# Side-chain swaps in a minibinder against a DUF2846 protein

The target is a DUF2846 domain-containing protein from Flavobacteriaceae, or possibly one domain of it.

Target sequence: MQKKYYNIITLILLSLFINSCGVKKIISEKNYTYIPKHNINIENLGNGKILFFNGEYYCPLIECGIKTKMNVHFNNISFGQINYGEYFIVEMDYGEYDVQLKHRDVFNMKSKHKIIINANTKVIKLKPTAFSNSIKIVNELPKEFKFFNQVTSETIN

Starting minibinder: GDLVSDKLFEKYLRNVEKYAQDPALYERILNSVARKAGYFTPEQRRQLIRALQRAEAKIRRAAQQ

Predicted complex (target, then binder):
Amino acid sequence: MQKKYYNIITLILLSLFINSCGVKKIISEKNYTYIPKHNINIENLGNGKILFFNGEYYCPLIECGIKTKMNVHFNNISFGQINYGEYFIVEMDYGEYDVQLKHRDVFNMKSKHKIIINANTKVIKLKPTAFSNSIKIVNELPKEFKFFNQVTSETIN
Amino acid sequence: GDLVSDKLFEKYLRNVEKYAQDPALYERILNSVARKAGYFTPEQRRQLIRALQRAEAKIRRAAQQ
Repeated sequence: MQKKYYNIITLILLSLFINSCGVKKIISEKNYTYIPKHNINIENLGNGKILFFNGEYYCPLIECGIKTKMNVHFNNISFGQINYGEYFIVEMDYGEYDVQLKHRDVFNMKSKHKIIINANTKVIKLKPTAFSNSIKIVNELPKEFKFFNQVTSETIN
Repeated sequence: GDLVSDKLFEKYLRNVEKYAQDPALYERILNSVARKAGYFTPEQRRQLIRALQRAEAKIRRAAQQ
């Protein structure tokens, strides 16, 4: 008797799990700049060339962070989706930007930020949090950067 | 320690109130509240528990109709 209900509950949970594993995939409207990883250092960044990374342990559970995908928009322009342990490099004009960040942890956790990009902006940290998201100019690579993976551009016209 | 801000708590509570009455989401929302219990004050936990109890009651009434 219990086995029939367990199997049905398992199938329902798998279906919900697939639908709730992260925010809907979005495509970057920006071309990512490719730099071979061994050439990525602080001296090769800045002057409009900015590395974004998603990475700081936040939650060990699937629903809240281990594989958290984050959708990133600057001035309503998609910078794409970035997973935990990923980075991309984008060339940006200097100025103030309206940032929208979104990840999913049972609910869509949306947040809005303002950030100023200038010649000294080199590295930006993105972080999903328990109830929101954060963005911070840190200007240093994450400590385990060698294990980070570059998000590849996929442009569809 | 790291308590949720009042602004973010109110937003989270509104989401619980809105979505927990959907039987497809109830268990996942209950698990979310339990996982995040350490971010809430005792009063905030009581508000969340009341919201979950009201949602469960609505689910039961809908199942009997």

Every structure and outcome here is a computed prediction, and none has been checked in the lab.

## Ile29Thr and Lys36Ile

What happens when the binder's second helix takes both Ile29Thr and Lys36Ile? Ile29 rests against the target's Phe107. Lys36 forms a salt bridge with target Asp105, hydrogen-bonds to the backbone of Ala130 and lies against Phe131.

Predicted binding is far weaker, and the variant has no reliable placement on the target. Lost polar bonds or lost hydrophobic contact could each be responsible. The starting design remains the parent, the best design so far and the base for the next swaps.

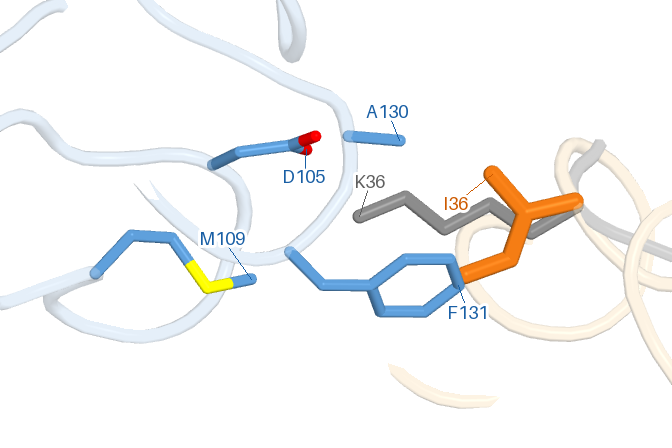
Lys36Ile on the parent's pose near Asp105, Met109, Ala130 and Phe131, with the old side chain gray, the new one orange and target residues blue. Dashes in these pictures mark polar contacts in a single prediction; only those that persist from model to model count as bonds in the text.

## Ser32Asp and Arg50Glu

How does the binder respond to two new acids, Ser32Asp and Arg50Glu? Ser32 sits against the target's Val106, while Arg50, in the third helix, has no lasting target contact.

Predicted affinity rises, and this variant becomes the parent. Asp32 still meets Val106 but puts a negative charge near target Asp105, and Glu50 stays out of contact. The binder's Arg35 also loses its salt bridge to Asp105 and its contact with target Leu61. These contacts don't explain the gain, and neither swap can be credited alone.

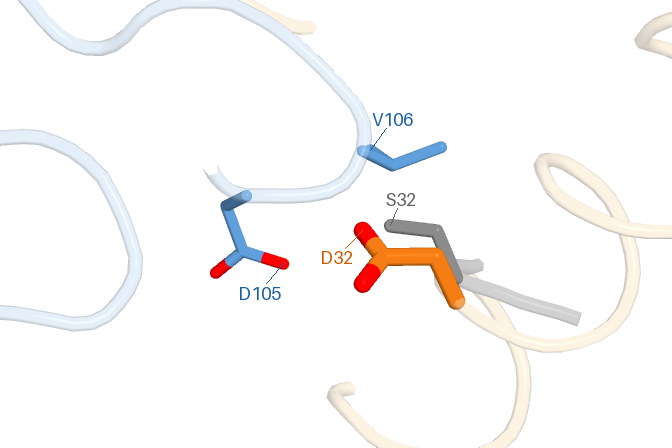
Ser32Asp beside the target's Asp105 and Val106.

## Asp32His and Tyr39Gln

What about Asp32His with Tyr39Gln? Asp32 touches the target's Val106 close to Asp105, and Tyr39 lies over target Ala130 and Phe131.

The pair is expected to reduce affinity sharply and is dropped. No dependable bound structure emerges. Glutamine lacks the flat ring that suits a hydrophobic patch, though the bulkier histidine could also be to blame.

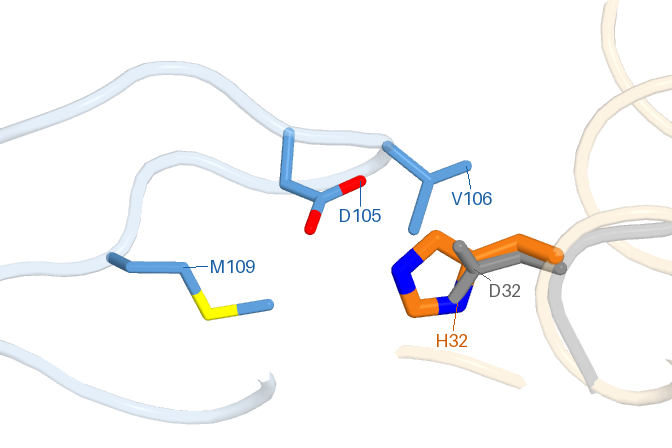
Asp32His on the parent's pose, with target Asp105, Val106 and Met109.

## Lys11Asp

Does reversing a charge in the first helix matter? Lys11Asp replaces a residue that, in this parent, only grazes the target's Lys110.

Predicted affinity decreases, so Lys11 stays. Asp11 makes no lasting contact, although an acid might seem a natural partner for Lys110. Perhaps it is too short to reach, but so faint an original contact explains little.

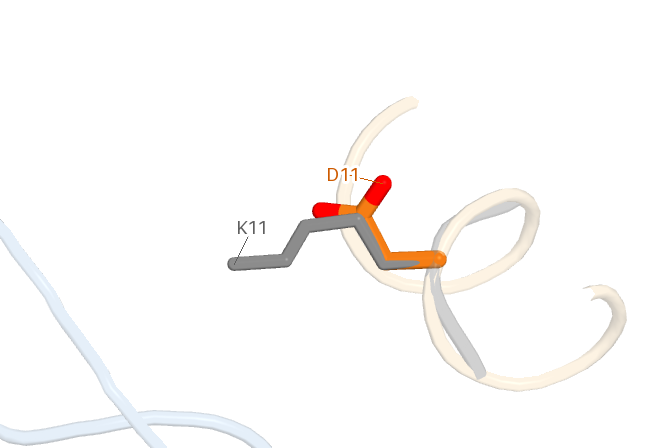
Lys11Asp with the parent laid onto the variant's pose, and no target residue near enough to draw.

## Asn15Leu and Tyr39Arg

What follows from combining Asn15Leu and Tyr39Arg? Asn15, in the first helix, leans on the target's Phe107, while Tyr39 covers target Ala130 and Phe131.

Together they are predicted to be very damaging, leaving the binding mode uncertain and the parent in place. A charged arginine may suit Tyr39's nonpolar surroundings poorly, or leucine may fit badly against Phe107.

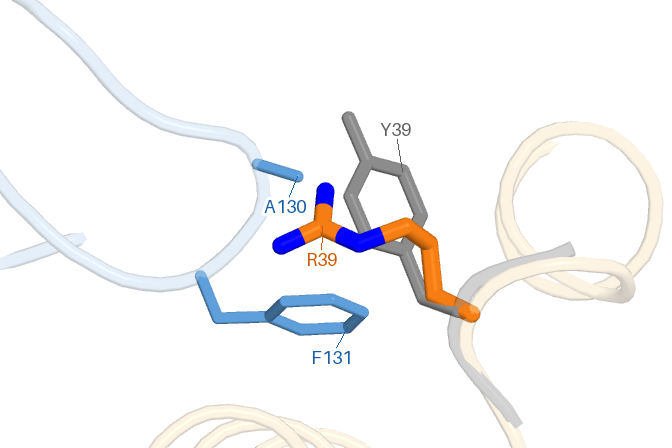
Tyr39Arg on the parent's pose, next to target Ala130 and Phe131.

## Glu27Asp and Asp32Ser

Where do Glu27Asp and Asp32Ser lead? The first shortens a second-helix residue with no stable target contact. The second restores the original serine where Asp32 meets the target's Val106, near Asp105.

Predicted affinity falls steeply, with no trustworthy pose, and both swaps are discarded. Asp32 may be more useful than its charge suggests, but aspartate at position 27 could equally weaken the helix, since it favors helices less than glutamate does.

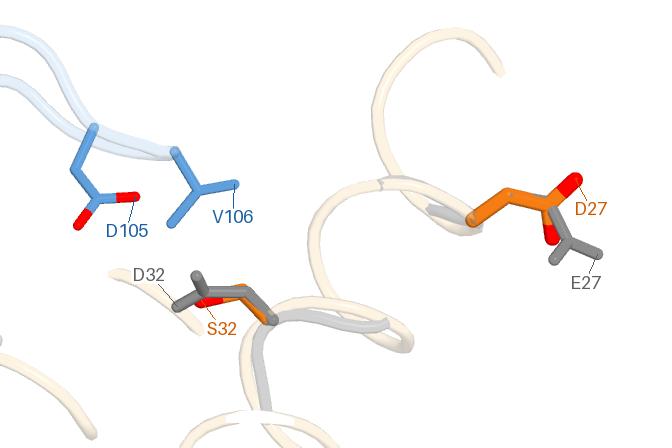
Asp32Ser and Glu27Asp on the parent's pose, with target Asp105 and Val106.

## Asn15Ala

How does a lone Asn15Ala fare? It trims a side chain that contacts the target's Phe107 down to a methyl group.

Predicted binding is much weaker, and the complex cannot be modelled with confidence. The parent keeps Asn15. Alanine generally suits helices, so the likelier cause is lost contact with the ring. Since the leucine variant also did poorly, albeit with a second swap, asparagine's particular shape or polarity may matter.

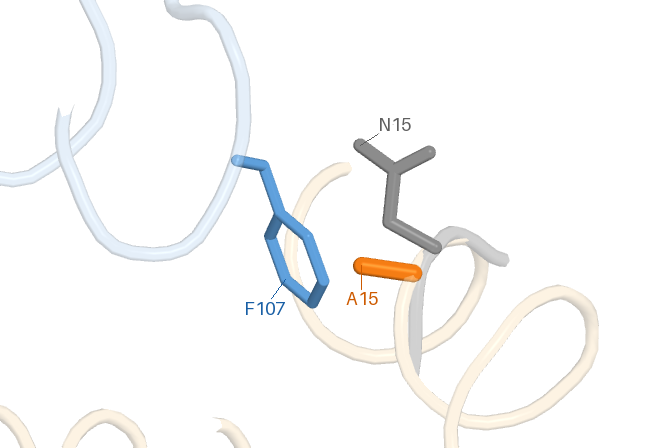
Asn15Ala on the parent's pose beside target Phe107.

## Leu25Met

Can Leu25Met make a difference? Leu25 belongs to the second helix and makes no consistent contact with the target.

This swap is predicted to be advantageous and joins the parent. Met25 just brushes the target's Val106. Its longer, more flexible side chain may reach the edge of that hydrophobic surface, although so light a touch is only a tentative explanation.

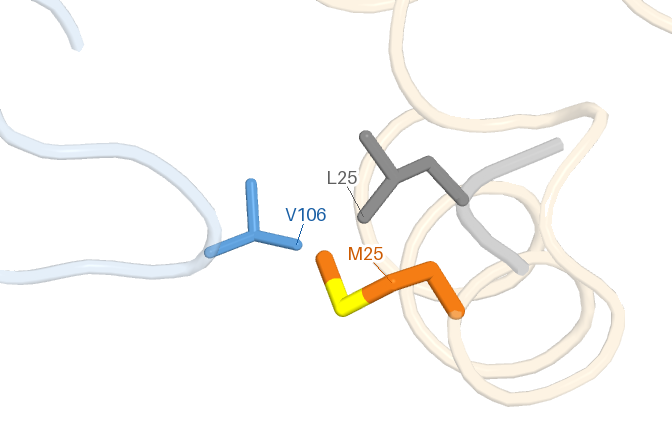
Leu25Met near the target's Val106.

## Lys36Ile

What does Lys36Ile do by itself? In this parent, Lys36 pairs with the target's Asp105, hydrogen-bonds to the Ala130 backbone and nestles against Ala130 and Phe131.

Predicted affinity decreases sharply and no convincing pose is found, so the lysine stays. Lysine probably does two jobs here: its carbon chain meets nonpolar surface while its charged tip binds polar partners. Isoleucine can offer only the nonpolar part.

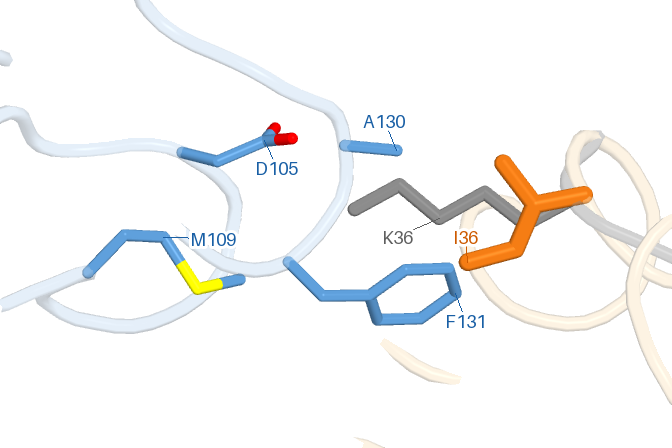
Lys36Ile on the parent's pose among target Asp105, Met109, Ala130 and Phe131.

## Ile29Lys

How does a charge fare at position 29? Ile29Lys replaces a branched hydrocarbon that presses on the target's Phe107.

The swap is expected to reduce affinity greatly and is set aside. The variant's position on the target is unresolved, but this spot probably needs a compact hydrophobic side chain, and burying lysine's charge would be costly.

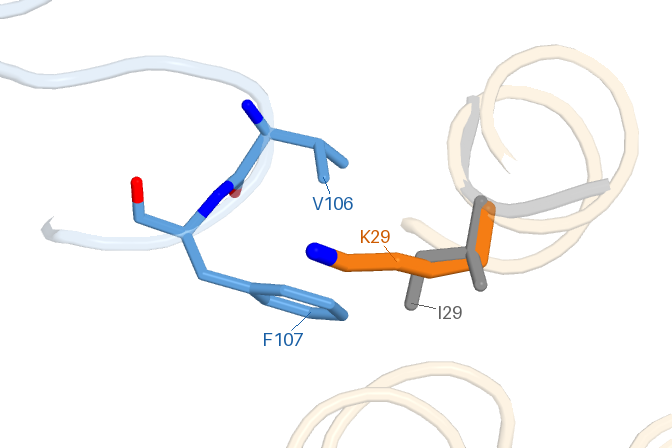
Ile29Lys on the parent's pose, with target Val106 and Phe107.

## Asn15Ala with Met25 in place

Does Asn15Ala behave differently now that the parent carries Met25? Asn15 still sits against the target's Phe107.

Once more, predicted binding is far weaker, with no reliable structure for the complex, and Asn15 is retained. The same result in two parents supports the idea that alanine leaves Phe107 poorly covered.

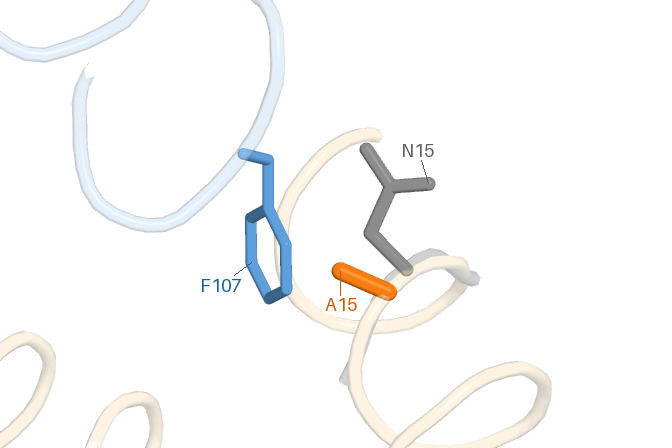
Asn15Ala on the parent's pose, next to target Phe107.

## Val16Ile and Arg28Ile

What do two isoleucines bring, as Val16Ile and Arg28Ile? Val16, in the first helix, contacts the target's Phe107, while Arg28, in the second, only skims target Val106.

Predicted affinity falls a long way, the pose is uncertain, and neither swap is kept. An extra carbon at position 16 might crowd Phe107, or the loss of Arg28 might matter more than its faint contact suggests.

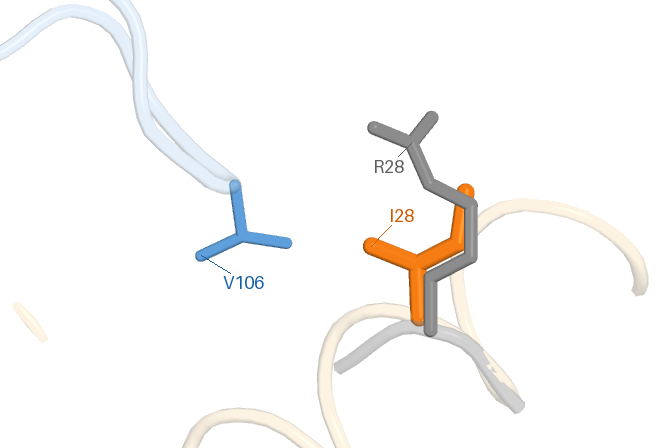
Arg28Ile on the parent's pose near target Val106.

## Glu56Lys

What comes of a charge reversal in the third helix? Glu56Lys changes a residue with no persistent contact with the target.

Predicted affinity increases, and the variant becomes the parent. Lys56 makes no lasting contact either, so the interface doesn't account for the gain. An effect on the binder's own fold or overall charge is possible.

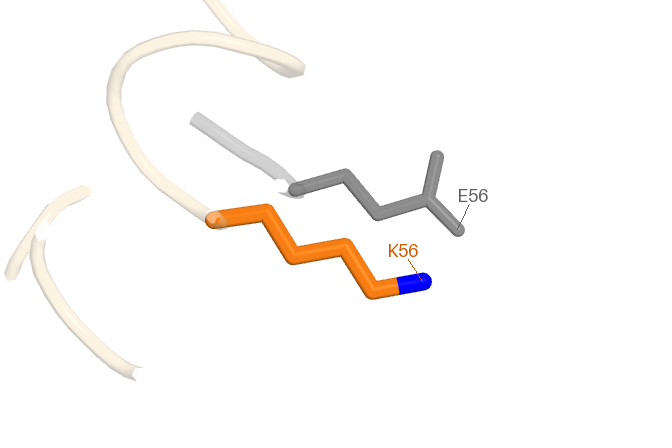
Glu56Lys, with no target residue near enough to draw.

## Tyr19Ser

How much does the ring at position 19 matter? Tyr19Ser puts a small polar side chain where the first helix's Tyr19 meets the target's Phe107.

The swap is predicted to be highly damaging, and no credible bound arrangement appears. Tyr19 stays. Serine keeps a hydroxyl but none of the aromatic surface, which probably leaves one side of Phe107 exposed.

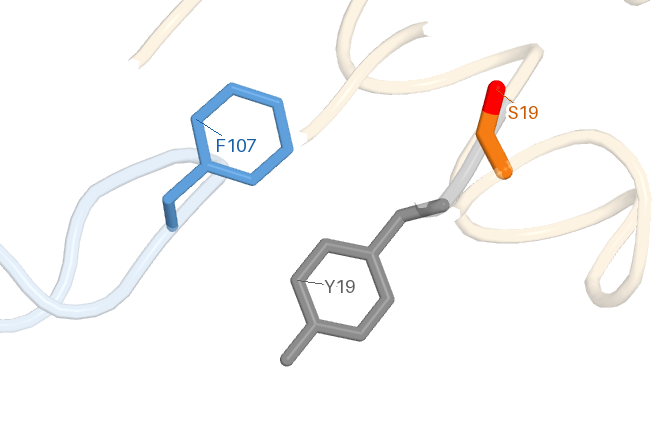
Tyr19Ser on the parent's pose beside target Phe107.

## Lys36Val

How does the smaller valine do in Lys36Val? Lys36 still links the target's Asp105 to the Ala130 backbone while lying along Ala130 and Phe131.

Predicted binding is much weaker, without a dependable pose, so the parent is unchanged. Like isoleucine, valine can form neither the salt bridge nor the side-chain hydrogen bond. Both also branch close to the backbone, which may suit this helical position poorly.

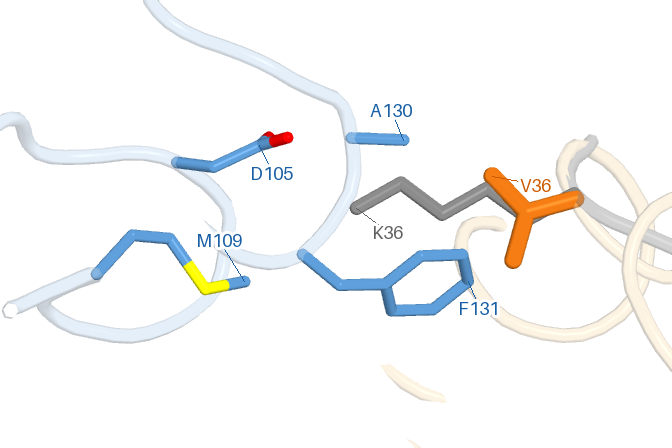
Lys36Val on the parent's pose among target Asp105, Met109, Ala130 and Phe131.

## Ile29Thr

What does Ile29Thr do alone? In this parent, Ile29 touches both Val106 and Phe107 of the target.

Predicted affinity decreases markedly, and Ile29 is kept. Thr29 still reaches Phe107 but loses Val106. Threonine shares isoleucine's branching yet is smaller and more polar, so this result and the lysine one both suggest a need for hydrophobic bulk that fits.

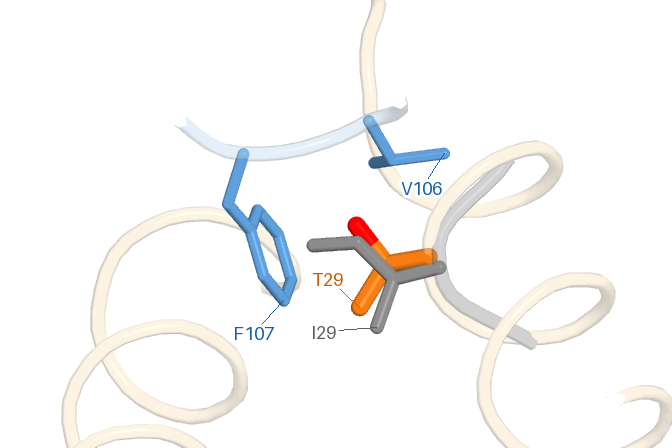
Ile29Thr with the target's Val106 and Phe107.

## The resulting design

The best design carries Leu25Met, Ser32Asp, Arg50Glu and Glu56Lys. Its predicted binding is far stronger than the starting design's, and its interface is modelled with confidence.

Final minibinder: GDLVSDKLFEKYLRNVEKYAQDPAMYERILNDVARKAGYFTPEQRRQLIEALQRAKAKIRRAAQQ

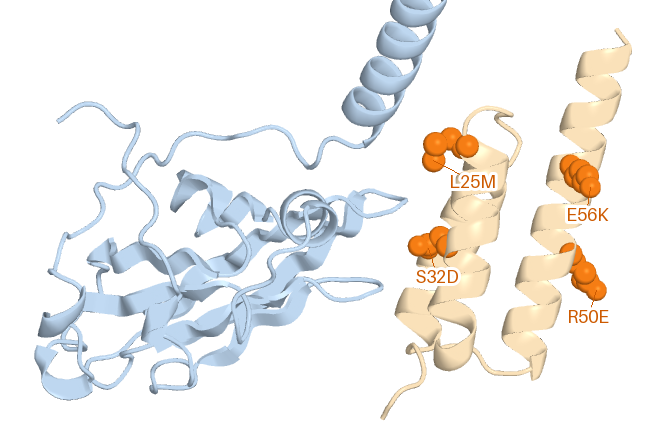
The final complex, with the target pale blue, the binder pale orange and side chains that differ from the start as orange spheres.

## What this target wants from a binder

The predictions favor close cover for two phenylalanines in the target's loops. Phe107 is met by the binder's Tyr12, Asn15, Val16, Tyr19 and Ile29. Single swaps support asparagine at 15, an aromatic ring at 19 and a branched hydrophobe at 29, which also reaches target Val106. Phe131 is met by the binder's Val4, Leu8, Tyr12, Lys36, Tyr39 and Phe40. Keeping Tyr39 and Val16 looks prudent, though each was changed only alongside another residue.

The favored polar anchor is the binder's Lys36, long enough to join target Asp105 and the Ala130 backbone. Lysine is also preferred to aspartate at 11, where it hydrogen-bonds to the backbone of target Lys110 in the final model.

Met25, Lys56 and the Asp32 and Glu50 pair are favored for less clear reasons. Nearby like charges need not rule a design out: the final binder has Arg28 near target Arg104, Asp32 near Asp105 and Arg35 near Lys67. What the predictions do argue against is shrinking the side chains around Phe107, making position 29 polar or charged, and trading Lys36 for a short hydrophobe.